Mutating a nanobody against a sigma-70 factor

The target was an RNA polymerase sigma-70 factor from Bacteroidota.

Target sequence: MYSQSPEALQQEKDLICLLKEGDERAFEKLYRLYSIRVLKKLLRFVKDEDVAVELLQDIFLKLWEKRETLDAEQSLRPFLFRIAENKITDLFRRAAYDRKLLEHLVSVSTEVCYDTEDTINLKDGESILKQAINALPPQRQKIFILCKIEGKSYEEVGALLGISAGTVNDHMVKAGRAVKKYFNTTDLALLTLMMASVPHIFKS

Starting nanobody, numbered sequentially along the chain: EVQLVESGGGLVQAGGSLGLSCSASGLNIRNYPMGWYRQAPGKQREFVARIFLSIIIYYADTVKGRFTISRDNAKNTVYLQMNSLKPEDTAVYYCSSKTASGKYYWGQGTLVTVSS

All structures and effects on binding described here were computational predictions, not measurements.

The first variant changed I to L at position 55, in the binder's CDR2, where isoleucine lay against target E28. Predicted binding was essentially unchanged, and the starting design remained the running best. Leucine kept the E28 contact, suggesting that either shape fitted, while the pose shifted and binder R50 gained a salt bridge to target E54.

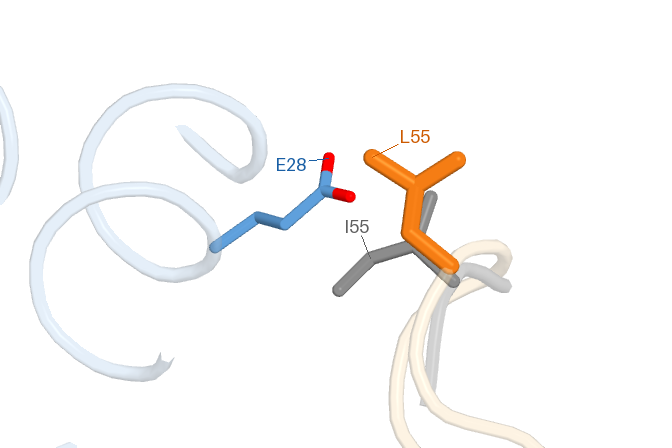
I to L at position 55, with the old binder laid onto the new pose, the old side chain gray, the new one orange and target E28 blue. Only one of the repeated predictions is pictured each time, with dashes for its possible hydrogen bonds; some don't hold up in repeat predictions, and the text doesn't count them.

In CDR3, K to Q at position 98 replaced a lysine that formed salt bridges with target E54 and D58. The mutation was predicted to weaken binding and was dropped. The variant could not be placed reliably on the target, probably because neutral glutamine could not complement this acidic patch.

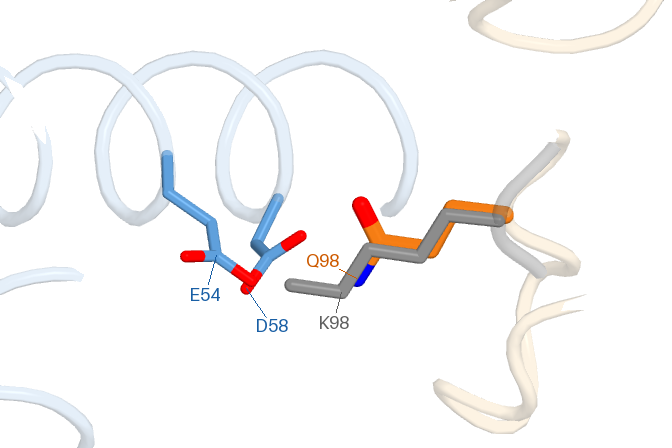
K to Q at position 98, laid onto the earlier pose, with target E54 and D58.

In CDR1, N to D at position 31 altered a residue that only grazed target L61 and W64. This was computed to be favorable, and the variant became the running best. In a shifted pose, aspartate hydrogen-bonded to target W64, plausibly because a carboxylate accepts a bond from the indole NH more readily than an amide does.

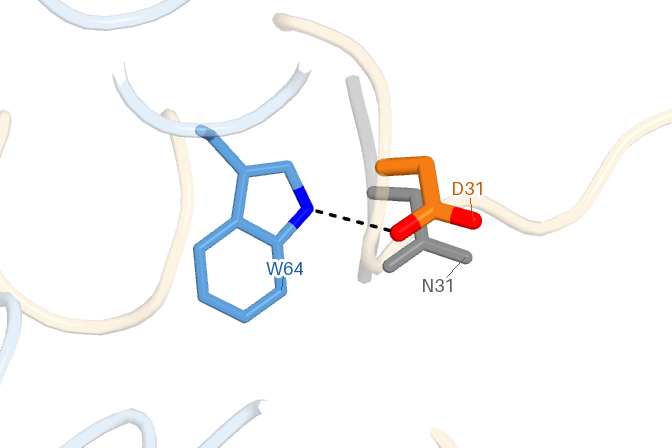
N to D at position 31, with target W64.

Next came A to G at position 100, where the CDR3 alanine brushed target L61 and E65. Computed binding stayed about level, so alanine was retained. Glycine made a backbone hydrogen bond to target E65, a gain perhaps offset by greater loop flexibility.

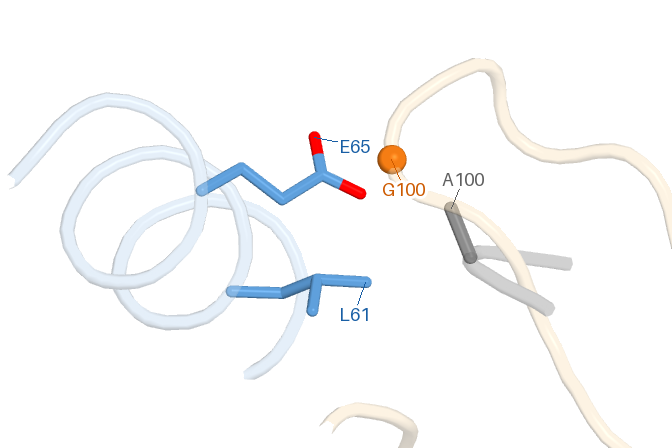
A to G at position 100, with target L61 and E65.

A CDR1 variant combined R to A at position 30 with P to S at position 33. Arginine had formed a salt bridge with target E24, hydrogen-bonded to the G22 backbone and leaned on W64, while proline had rested on target L61. The pair was predicted to weaken binding and was discarded. Alanine had no lasting contact and serine scarcely reached L61, although binder R50 gained a salt bridge to target E54. Either loss could have been responsible.

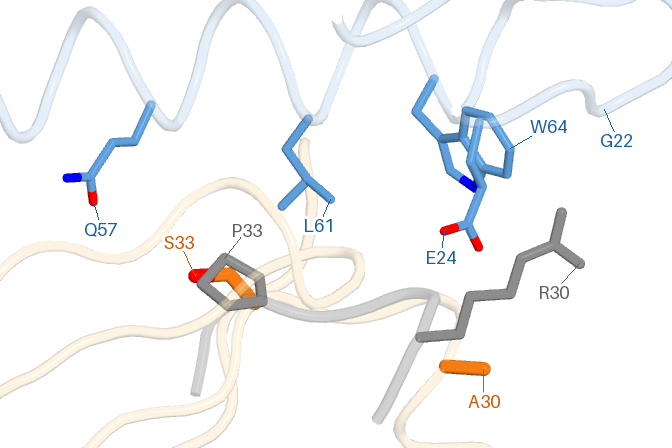
R to A at position 30 and P to S at position 33, with target G22, E24, Q57, L61 and W64.

Another variant paired Y to H at position 58 with K to L at position 98. The CDR2 tyrosine had hydrogen-bonded to target D50 and touched V53, and the lysine had paired with target E54 and D58. The combination was computed to be strongly unfavorable and was not kept. No dependable pose emerged. Losing the charge at position 98 probably hurt again, but the histidine's share could not be separated.

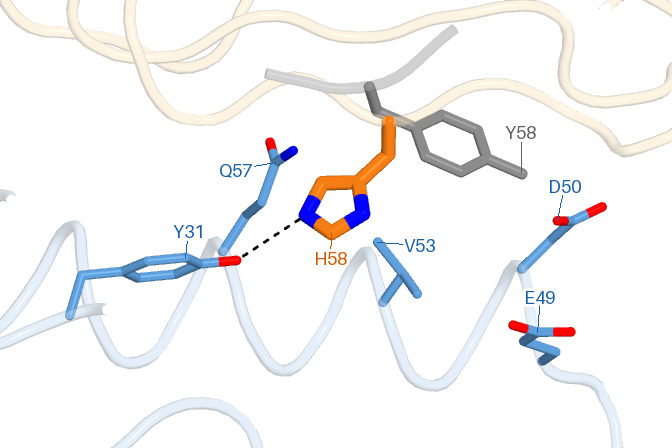
Y to H at position 58, with target Y31, E49, D50, V53 and Q57.

The mutation R to L at position 50 removed a CDR2 arginine that lay along target Q57 and hydrogen-bonded to it. Binding was predicted to weaken, so arginine stayed. Leucine still touched Q57 but could not make the hydrogen bond, suggesting that this site rewarded a polar tip as well as bulk.

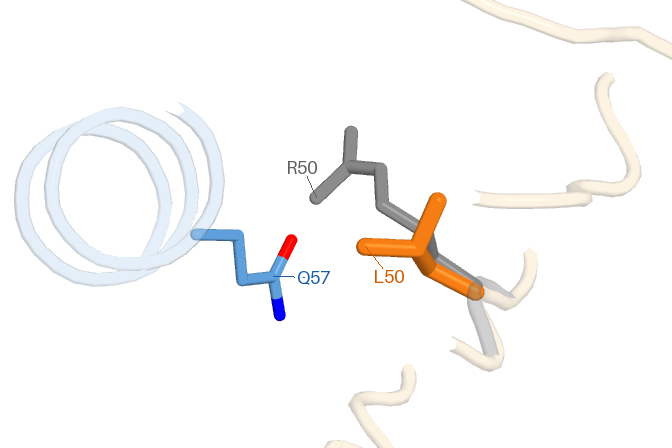
R to L at position 50, with target Q57 and the old binder laid onto the new pose.

With D to F at position 31, an aromatic ring replaced the aspartate bonded to target W64. The change was computed to be unfavorable and was set aside. Its binding geometry was uncertain, but phenylalanine's lack of a comparable hydrogen bond acceptor offered a likely explanation.

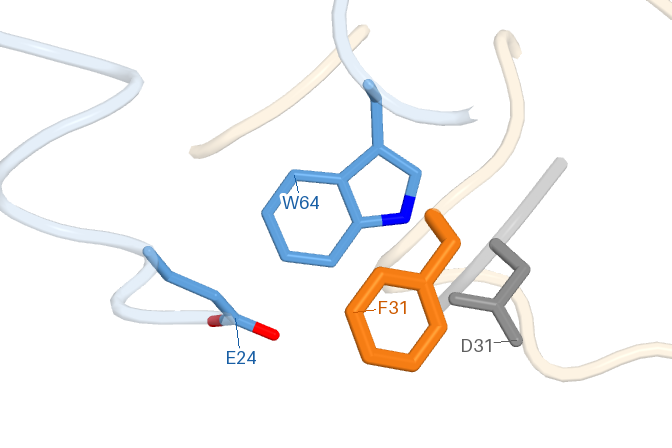
D to F at position 31, with target E24 and W64.

R to N at position 30 was then combined with Y to H at position 104. Arginine had engaged target G22, E24 and W64, whereas the CDR3 tyrosine only skimmed target E54. Together the mutations were predicted to weaken binding, and neither was kept. The complex could not be modelled with confidence. The loss of arginine's charge and reach was a plausible cause, though not an isolated one.

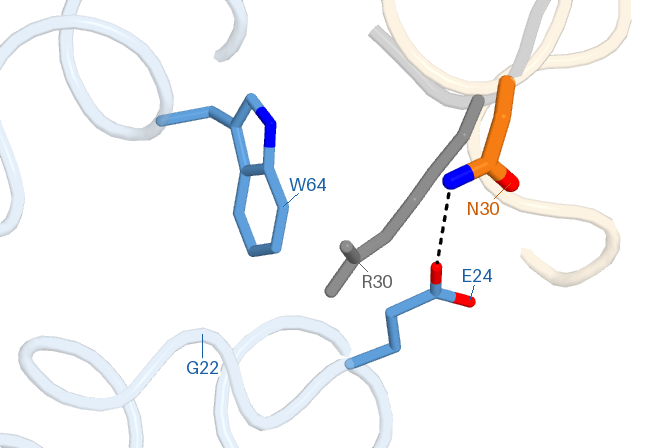
R to N at position 30, with target G22, E24 and W64.

On its own, Y to W at position 104 enlarged the ring that lightly touched target E54. Predicted binding hardly moved, and tyrosine remained. Tryptophan made the same marginal contact, so the extra surface apparently went unused.

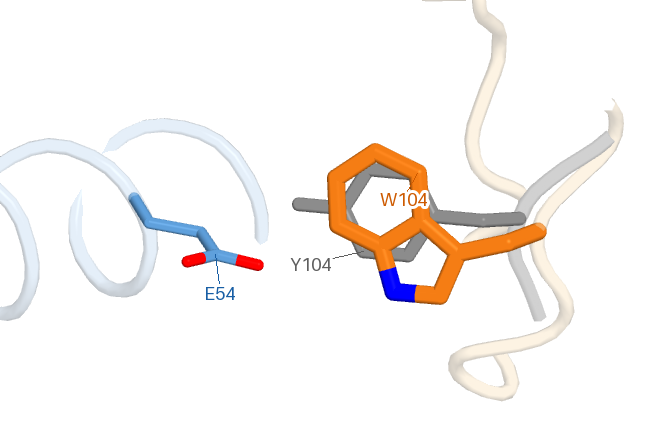
Y to W at position 104, with target E54 and the old binder laid onto the new pose.

Back in CDR1, P to I at position 33 replaced the proline resting on target L61. The mutation was predicted to strengthen binding and joined D31 in the running best. Isoleucine held on to L61 and also reached target Q57, so the larger nonpolar side chain probably covered this helix face more fully.

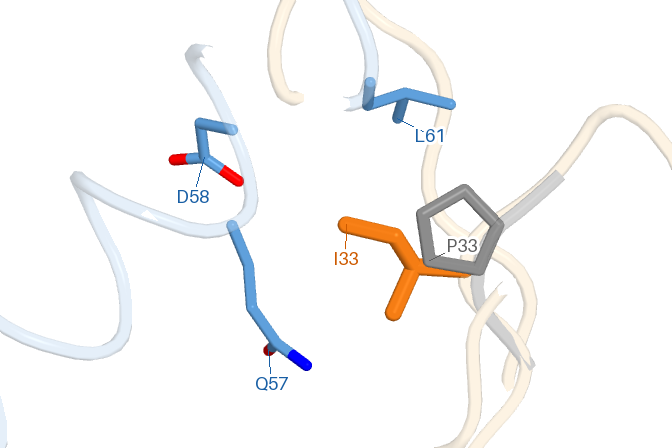
P to I at position 33, with target Q57, D58 and L61 and the old binder laid onto the new pose.

A CDR2 variant carried F to L at position 52 and I to V at position 55. Phenylalanine had sat against target F27, L61 and W64, and isoleucine against target E28. Computed to be favorable, the pair was carried into the running best. Leucine contacted target F27, F60 and L61, valine touched F27 as well as E28, and binder I56 gained a backbone hydrogen bond to target Q57. Smaller side chains may have let the loop settle closer, though neither mutation could be credited alone.

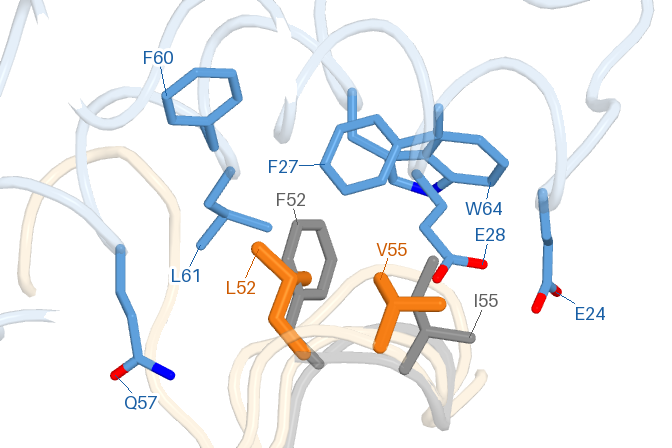
F to L at position 52 and I to V at position 55, with target E24, F27, E28, Q57, F60, L61 and W64.

D to F at position 31 was tried again in this background, where aspartate had a salt bridge to target R67 besides its hydrogen bond to W64. It was predicted to weaken binding greatly and was rejected. Phenylalanine merely lay against W64, the pose moved, and binder R30 lost its bond to target G22 and its packing against W64. Aspartate thus appeared to help position its neighbor too.

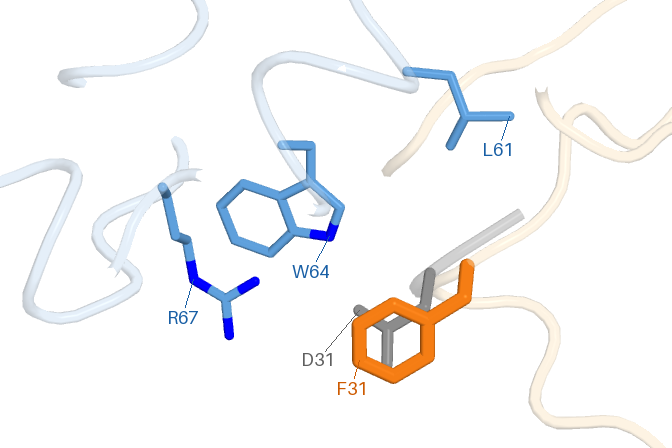
D to F at position 31, with target L61, W64 and R67.

The next variant made R to K at position 30 and D to L at position 31, whose original side chains together engaged target G22, E24, W64 and R67. The computed effect was strongly unfavorable, leaving the running best unchanged. Lysine only grazed target E24 and W64, leucine only grazed L61 and W64, and binder I56 lost its backbone bond to target Q57. A positive charge at position 30 seemed insufficient to preserve the network, at least without the aspartate.

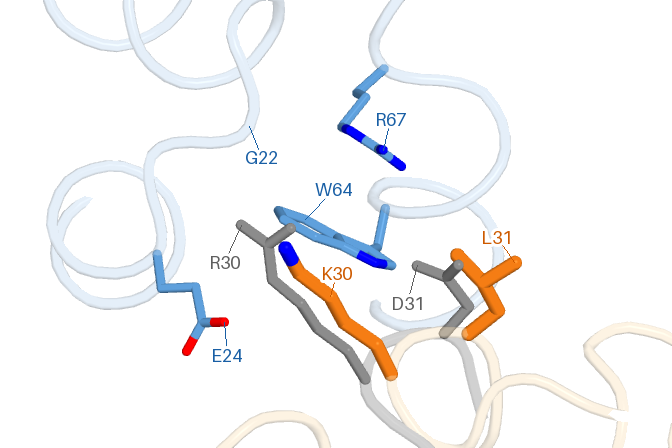
R to K at position 30 and D to L at position 31, with target G22, E24, W64 and R67.

In CDR2, L to Y at position 53 replaced a leucine nestled among target E24, F27 and W64. Binding was predicted to weaken sharply, and leucine stayed. Tyrosine kept those neighbors and even hydrogen-bonded to W64, so its own contacts did not explain the result. However, binder V55 lost contact with target F27, and binder I56 no longer packed against target Q57, suggesting that the ring disturbed the loop's fit.

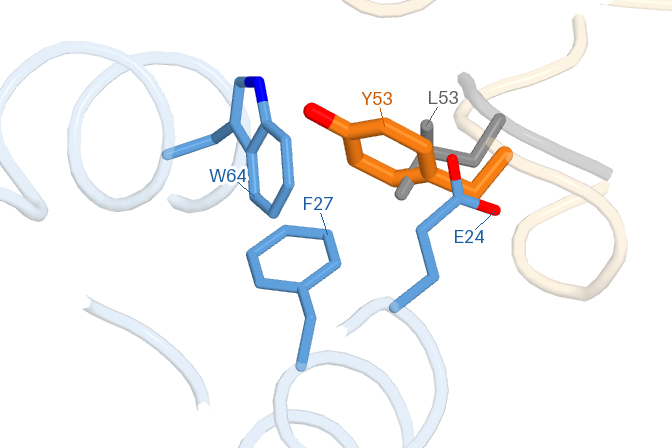
L to Y at position 53, with target E24, F27 and W64.

L to R at position 53 put a charged side chain in place of the same leucine beside target E24, F27 and W64. This too was computed to be strongly unfavorable and was dropped. No trustworthy pose was found. Like tyrosine, arginine was probably too large and polar for this mostly aromatic site.

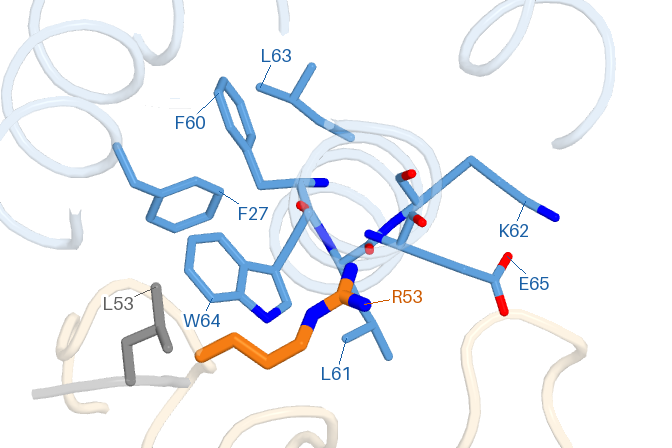
L to R at position 53, laid onto the earlier pose, with target F27 and F60 through E65.

Another variant joined R to F at position 30 with T to P at position 99. Arginine had bonded to target G22, E24 and W64 despite lying near the like-charged R67, while the CDR3 threonine scarcely met target L61. The pair was predicted to weaken binding greatly and was not adopted. Phenylalanine touched E24 and W64 without polar bonds, and proline remained marginal. Binder D31 lost its hydrogen bond to target W64, and binder K98 its salt bridge to target E54. The missing arginine, a constrained CDR3 backbone or both could have been the cause.

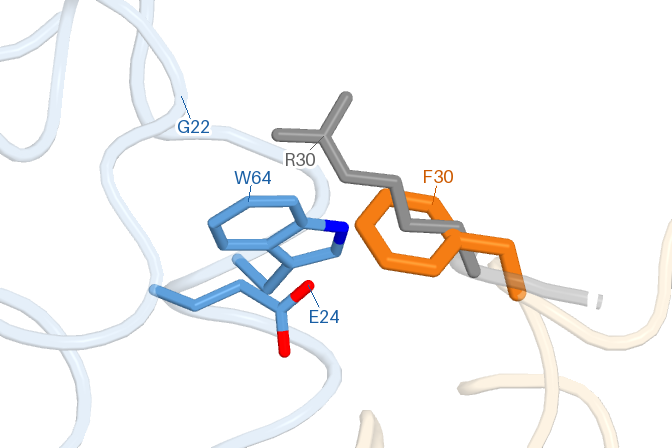
R to F at position 30, with target G22, E24 and W64.

The overall best design carried N to D at position 31, P to I at position 33, F to L at position 52 and I to V at position 55. Together these were predicted to strengthen binding greatly over the start, with a confidently modelled interface.

Final sequence: EVQLVESGGGLVQAGGSLGLSCSASGLNIRDYIMGWYRQAPGKQREFVARILLSVIIYYADTVKGRFTISRDNAKNTVYLQMNSLKPEDTAVYYCSSKTASGKYYWGQGTLVTVSS

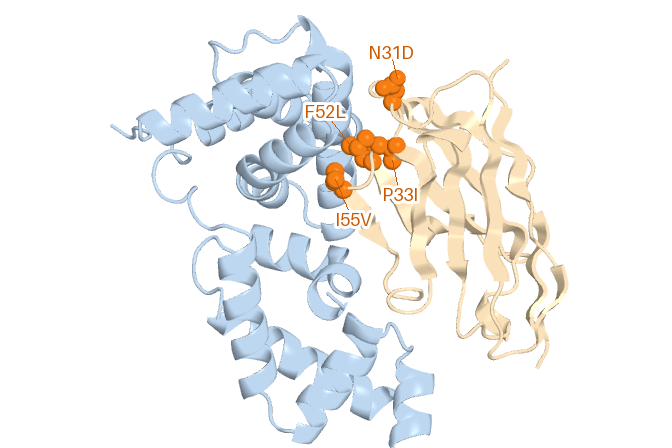
The final complex, with the target pale blue, the binder pale orange and the side chains that differ from the start as orange spheres.

The predictions favored an aliphatic center flanked by complementary charges. Binder I33, L52, L53, V55 and I56 covered the target surface around F27, Q57, F60, L61 and W64. On one flank, binder R30 and D31 paired with target E24 and R67 and bonded to W64. On the other, binder K98 met target E54 and D58, while binder R50 and Y58 hydrogen-bonded to target Q57 and Y31, respectively. Framework contacts, such as binder R71 with target E24, were present but untested.

For this target, the predictions therefore favored arginine at binder positions 30 and 50, aspartate at 31, lysine at 98, isoleucine at 33 and compact nonpolar side chains at 52, 53 and 55. Positions 100 and 104 tolerated the conservative changes tried. The changes to avoid were removing the flanking charges, making position 31 hydrophobic and placing a large or charged residue at position 53.